Engineer: The target is a pyridoxamine 5'-phosphate oxidase family protein from Nocardia.

Target sequence: MTGRFEGSQRKEILSATACWELLENHRLGRLATAADGRPDIIPVNYRAQDHTVYFKSAEGSKLAALTVNPQVAFEVDGMSENAAWSVVVHGTATVVQSFGEMAILDELGIEPWEKGAKYNYIAITADQVTGRRLSGVETV

Starting minibinder: SLSPSDKRLMGAELRRSIADEVRASDGSPEEKEAQFRAKLALFQEMFGFSDEEAEEMLEAFRAR

Predicted starting complex, target first:
């Protein structure tokens, strides 16, 4: 049995600029957390701006994991007819405390993924961004 | 940044999330498998799971 991807496929390492362009042009991603050896994946509606990822989180659910371990991975991926790509941000998640920053974020129209009574803005400050594109992917 | 064990745990959860999205999408079973294989290959490189783990993940995807 040969590998899942035959040797005619091309792998490309994306530049940081290309990674941030992809992040800025998409709105749905996945936040990965790991607190006390308990991984969790949270889909988030997000906005990337100024090398920072922002999303809203309902109070009382996801914030506990971030308080224990604020180091996160944030992932966005997509497919075209002949290519798949993925971008991962490794970074630190913090609750936005500045009322001025909150006002700016309110104008971006970020919808929370889960309904809740009250929300916080979470900012992921990137420590590293990586991305890959796999071209020549067989879909059938 | 992330420890190797946190990376593996996050990778496993991301794999499950990707499988669920692919299953919910439009397309034939063959198209869905190809989509999952492409994403799995990207995730294998990023999260470092073995070729054996990747094959197990693909087999689990096919079984559902």
């Amino acid at each position: 049995m040969t590998g899942r991807f035959e040797g005619s496929q091309r792998k490309e390492i994306l530049s940081a600029t290309a990674c941030w362009e992809l992040l800025e042009n998409h709105r749905l991603g996945r936040l990965a957390t790991a607190a006390d050896g308990r991984p969790d994946i949270i889909p988030v509606n997000y906005r990337a701006q100024d090398h920072t990822v922002y999303f809203k989180s309902a109070e009382g659910s996801k914030l506990a994991a971030l308080t224990v371990n604020p180091q996160v991975a944030f992932e966005v991926d997509g497919m075209s007819e002949n290519a798949a790509w993925s971008v991962v941000v490794h970074g630190t998640a913090t609750v936005v405390q500045s009322f001025g920053e909150m006002a700016i974020l309110d104008e971006l129209g970020i919808e929370p993924w889960e309904k809740g009574a009250k929300y916080n803005y979470i900012a992921i400050t990137a420590d590293q961004v990586t991305g890959r594109r796999l071209s020549g992917v067989e879909t059938v | 940044s992330l420890s190797p064990s946190d990376k593996r745990l996050m990778g496993a959860e991301l794999r499950r999330s990707i499988a669920d999205e692919v299953r919910a999408s439009d397309g034939s079973p063959e198209e869905k498998e190809a989509q999952f294989r492409a994403k799995l290959a990207l995730f294998q490189e990023m999260f470092g799971f073995s070729d054996e783990e990747a094959e197990e993940m693909l087999e689990a995807f096919r079984a559902r």

Analyst: Every structure and verdict on binding here is predicted, not measured.

Engineer: What does Ser1Asp/Glu45Asp do to the binder?

Analyst: Neither original residue has known partners, since the start has no reliable placement. The score is about level, and the pose stays uncertain.

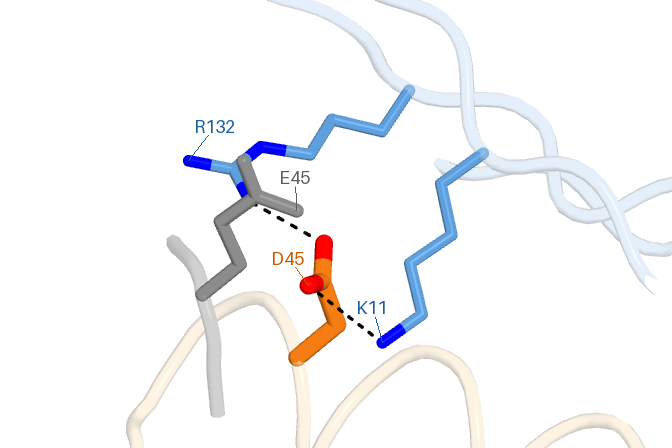
Glu45Asp near target Lys11 and Arg132, with the old side chain gray, the new one orange and target residues blue. In every panel, a dashed line is a polar contact in that particular model; the text counts only contacts that most of the models share.

Engineer: And Leu9Val, in the first helix?

Analyst: Leu9 has no dependable contacts either. The step ties with the start and leaves the placement unresolved.

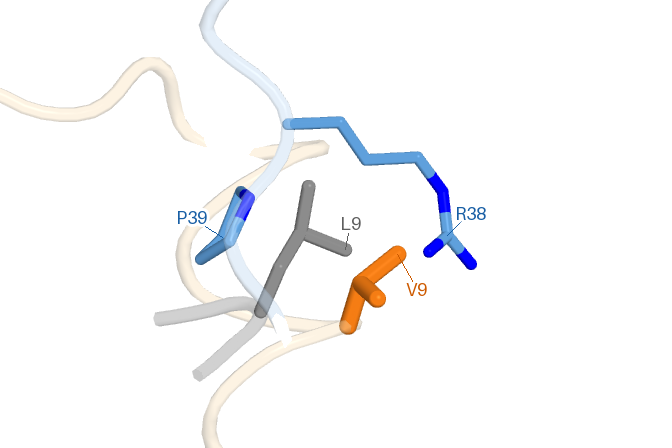
Leu9Val near target Arg38 and Pro39, with the old binder laid onto the new pose.

Engineer: What about Ser17Phe/Glu55Gln?

Analyst: These sit in the first and third helices, without established partners. The pair is inferior by the score, and with no trustworthy pose, contacts cannot say why.

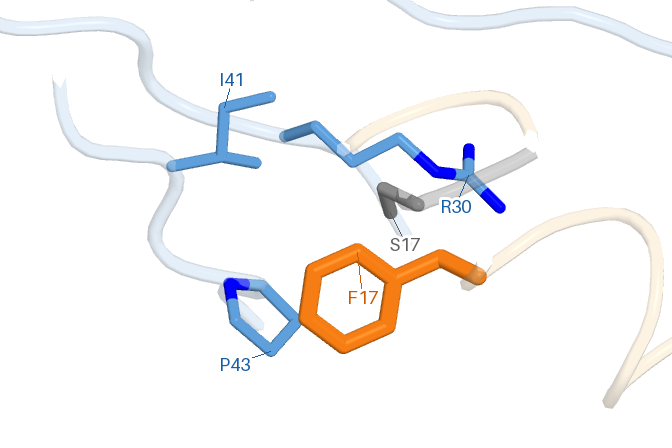
Ser17Phe near target Arg30, Ile41 and Pro43.

Engineer: Suppose we shorten an acid with Glu21Asp?

Analyst: Glu21, in the first helix, has no assignable partner. The score hardly moves. Asp21 forms a salt bridge with target Arg30, but the start remains the current lead.

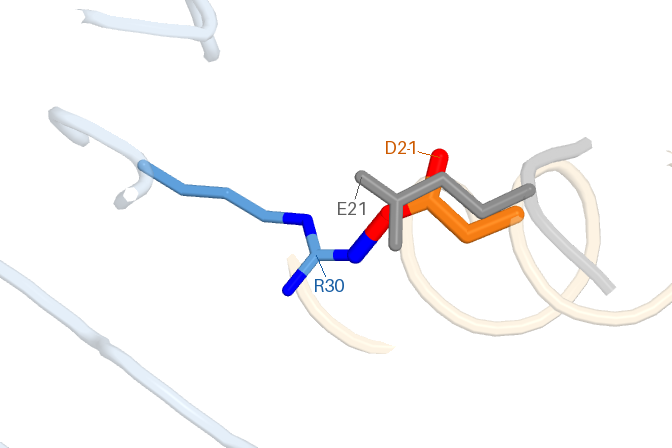
Glu21Asp near target Arg30.

Engineer: How does Ala38Ile fare, in the second helix?

Analyst: Ala38's contacts are likewise unknown. This design is superior by the score and becomes the current lead. Ile38 rests against target Phe5 and Met79, so the larger hydrophobic side chain probably helps settle the helix.

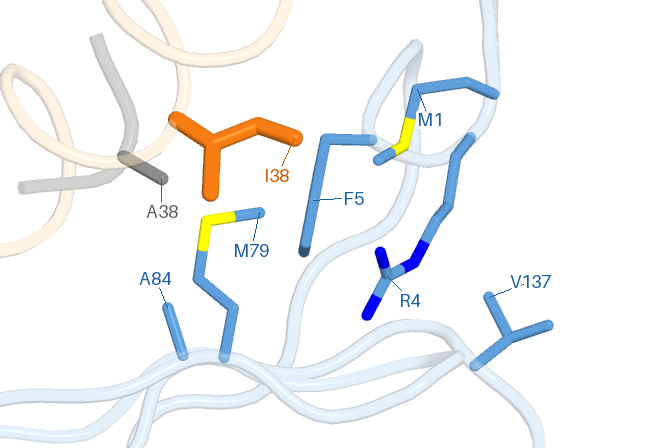
Ala38Ile near target Phe5, Met79, Ala84 and Val137.

Engineer: And Lys39Val, next door?

Analyst: Lys39 makes a salt bridge with target Asp77 and leans on Met79. The swap is far inferior by the score. The pose becomes uncertain again, perhaps because short, nonpolar valine cannot engage Asp77.

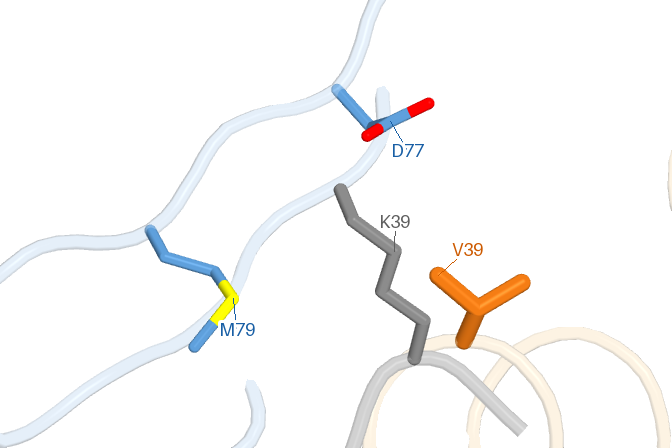
Lys39Val near target Asp77 and Met79, with the variant laid onto the earlier pose.

Engineer: What comes of Phe43Leu/Met46His?

Analyst: In the second helix, Phe43 lies against target Glu75 and Asp77, and Met46 against Ser86, Val88 and Arg132. By the score the pair is far superior, and both swaps carry forward. Leu43 only grazes Glu75, while His46 hydrogen-bonds to target Ser86 and Thr130 and also contacts Val87, Val88 and Gly131.

The pose shifts too. Binder Leu2 gains target Gln71 and binder Asp6 gains Ala34 and Asn69, while binder Met10 leaves target Pro39 and Ile41 and binder Ser17 loses its hydrogen bond to Arg30. A polar ring plausibly suits those hydroxyls, but neither swap can take sole credit.

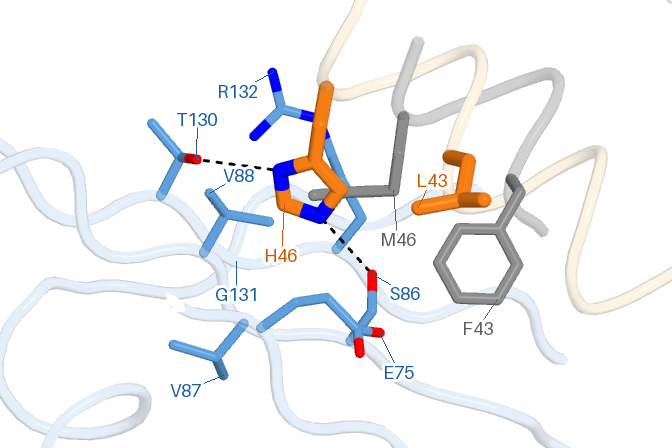
Phe43Leu/Met46His near target Glu75, Ser86, Val88 and Thr130.

Engineer: What happens with Phe47Leu?

Analyst: Phe47 sits on target Val88. Leucine proves far inferior by the score. It holds no lasting contact, and binder Leu14 loses target Ala32. The ring's reach seems to matter.

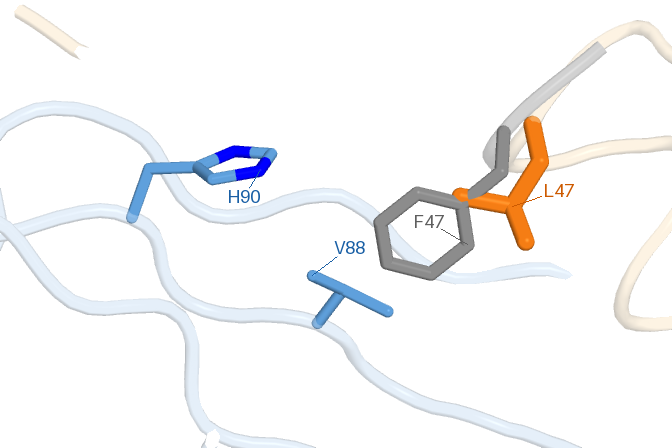
Phe47Leu near target Val88 and His90.

Engineer: And Glu31Tyr/Arg37Gln, earlier in that helix?

Analyst: Glu31 just brushes target Val140, as Arg37 does Met1 and Thr2. The step is inferior by the score. Tyr31 meets target Gly3 and Val140, Gln37 meets Phe5, and binder Leu14 and Phe47 gain Glu75 and His90 respectively. The added contacts leave the decline unexplained.

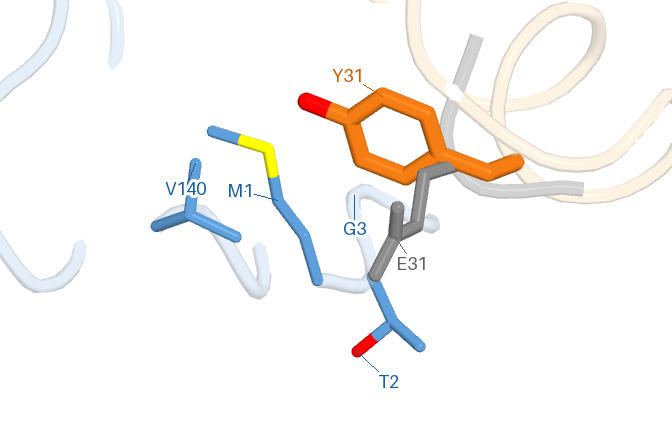
Glu31Tyr near target Met1, Thr2, Gly3 and Val140.

Engineer: How about Ser1Tyr/Leu9Met?

Analyst: Ser1 makes a backbone hydrogen bond to target Gln71, and Leu9 covers Gly37 and Pro39. The score rates this far inferior. Met9 keeps the same partners, while Tyr1 scarcely reaches Gln71. The lost hydrogen bond may contribute, though the swaps cannot be separated.

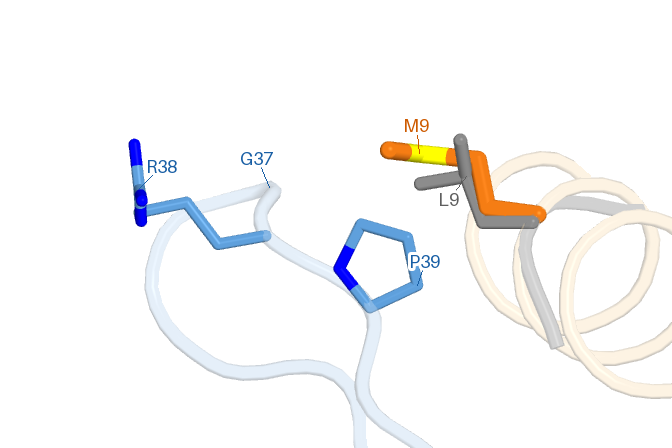
Leu9Met near target Gly37, Arg38 and Pro39.

Engineer: What does Met10Ile give?

Analyst: Met10, in the first helix, touches target Ala32, Thr33, Ala34 and Val72. Isoleucine is superior by the score and joins the current lead. It keeps all but Val72, and binder Leu14 loses target Ala32. Contacts alone don't explain the gain; a less flexible side chain may suit these small residues.

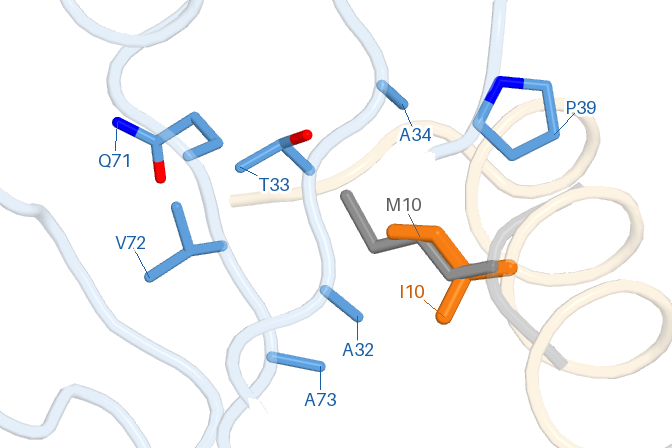
Met10Ile near target Ala32, Thr33, Ala34 and Val72.

Engineer: And Glu13Ala/Glu45Lys?

Analyst: Glu13 lies over target Pro39 and Ile41, and Glu45 forms salt bridges with Lys11 and Arg132. The result is far inferior by the score. Ala13 keeps its partners, but Lys45 loses the bridges and brings positive charge near target Lys11. Binder Ile18 and Leu42 also lose target Arg30 and Leu134 respectively. Charge reversal is the likely cause, though it isn't isolated.

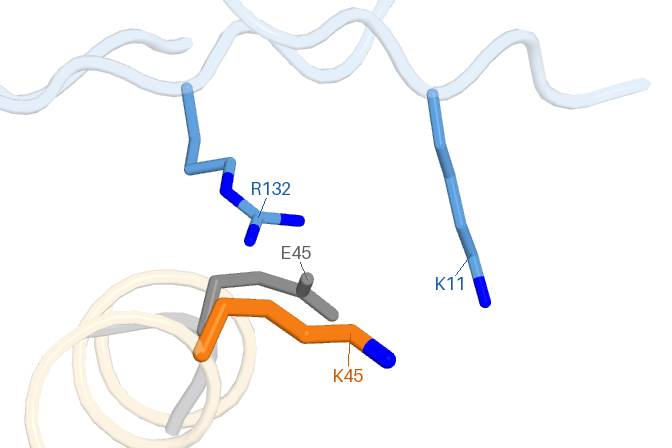
Glu45Lys near target Lys11 and Arg132.

Engineer: What about the isomer swap Leu42Ile?

Analyst: Leu42 nestles among target Ala84, Trp85, Ser86, Arg132 and Leu134. By the score, isoleucine is far inferior. It touches the same residues, although binder Ile38 loses target Val137. That hardly explains the drop; branching nearer the backbone may fit this site poorly.

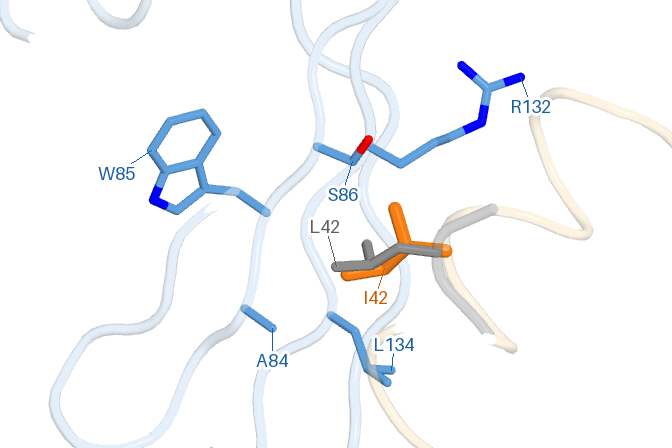
Leu42Ile near target Ala84, Trp85, Ser86, Arg132 and Leu134.

Engineer: How does Lys39Gln compare?

Analyst: Lys39 still engages target Asp77 and Met79, but now lies near the positive Arg30. The score is essentially unchanged, so lysine stays. Gln39 hydrogen-bonds to Asp77, keeps Met79 and avoids the like-charge pairing. Together with valine's result, this suggests polar reach matters more than charge.

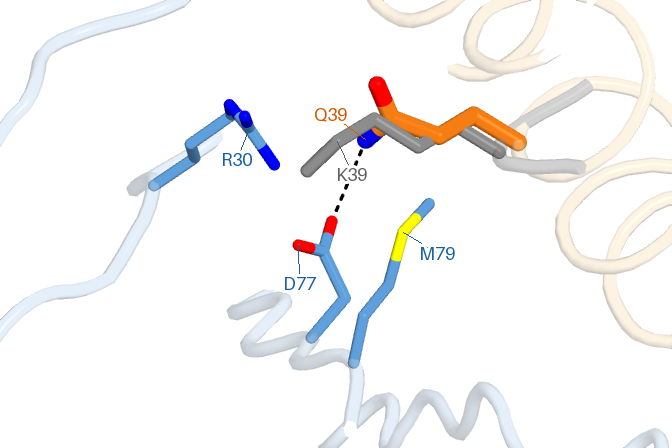
Lys39Gln near target Arg30, Asp77 and Met79.

Engineer: And Asp6Lys, early in the first helix?

Analyst: Asp6 rests on target Ala34. The swap comes out far inferior by the score. Lys6 only skims Ala34 and Asn69, and binder Ile10 loses target Thr33. The long, positive side chain may unseat this end of the helix.

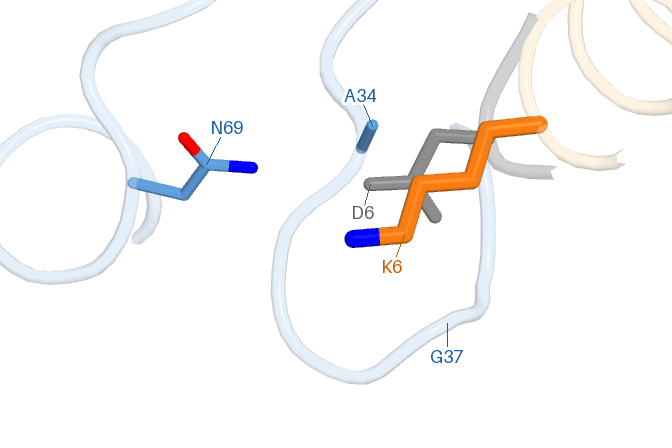
Asp6Lys near target Ala34, Gly37 and Asn69.

Engineer: What follows from Ile18Met/Lys39Arg?

Analyst: Ile18 leans on target Arg30, while Lys39 holds Asp77 and Met79. The pair is inferior by the score. Met18 keeps Arg30 and adds target Glu75. Arg39 retains the salt bridge and the like charge nearby but gives up Met79, and binder Leu14 loses target Arg30. The lost packing could be responsible, through either swap.

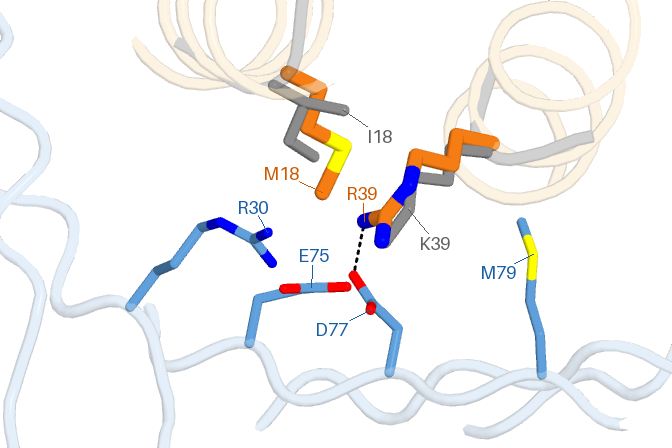
Ile18Met/Lys39Arg near target Arg30, Glu75, Asp77 and Met79.

Engineer: And Phe47Asn?

Analyst: Phe47 still covers target Val88. Asparagine is far inferior by the score. Like leucine, it finds no stable partner, and binder Leu14 loses target Arg30. Size, more than hydrophobicity alone, appears important here.

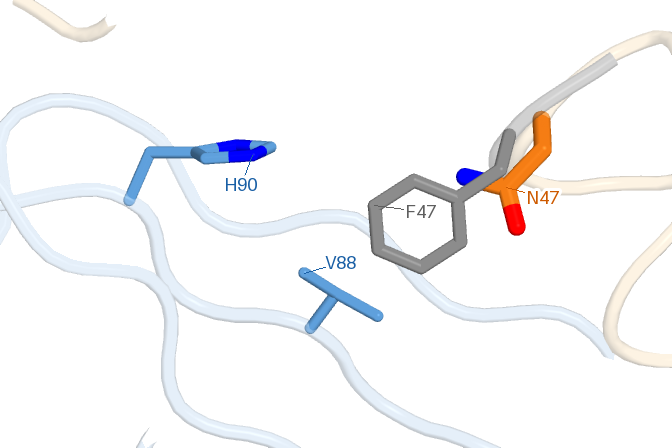
Phe47Asn near target Val88 and His90.

Engineer: Which design is best overall?

Analyst: The one carrying Met10Ile/Ala38Ile/Phe43Leu/Met46His. It is far superior to the start by the score, with a confidently predicted interface.

Its sequence: SLSPSDKRLIGAELRRSIADEVRASDGSPEEKEAQFRIKLALLQEHFGFSDEEAEEMLEAFRAR

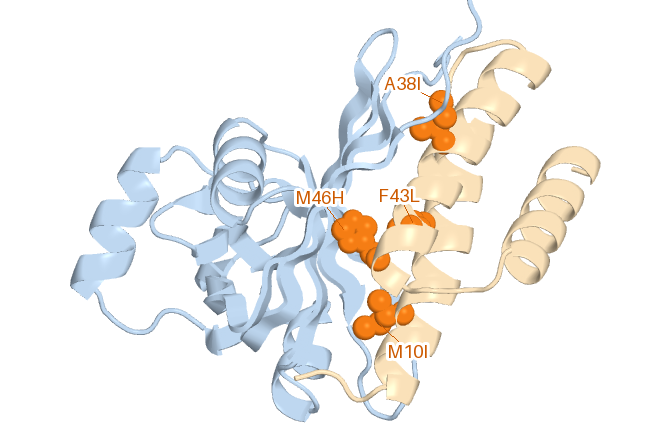
The final complex, with the target pale blue, the binder pale orange and side chains that differ from the start as orange spheres.

Engineer: So what does this target want from a binder?

Analyst: On the binder's second helix, the predictions favor hydrophobic bulk at 38 against target Met79, leucine at 42 beside target Trp85 and Leu134, and phenylalanine at 47 over target Val88. They favor lysine or glutamine at 39 to reach target Asp77. With evidence only from paired swaps, they also favor an acid at 45 facing target Lys11 and Arg132, and histidine at 46 bonding to target Ser86 and Thr130, alongside leucine at 43.

On the first helix, they favor aspartate at 6 and isoleucine at 10 along target Ala32 to Ala34. Binder Leu9, Glu13, Leu14, Ile18 and Glu21 extend the modelled interface across target Pro39, Ile41 and Arg30, though their individual value is less clear.

The predictions argue against lysine at 6 and probably 45, valine at 39, isoleucine at 42 and smaller side chains at 47. Extra contacts alone do not promise better predicted binding.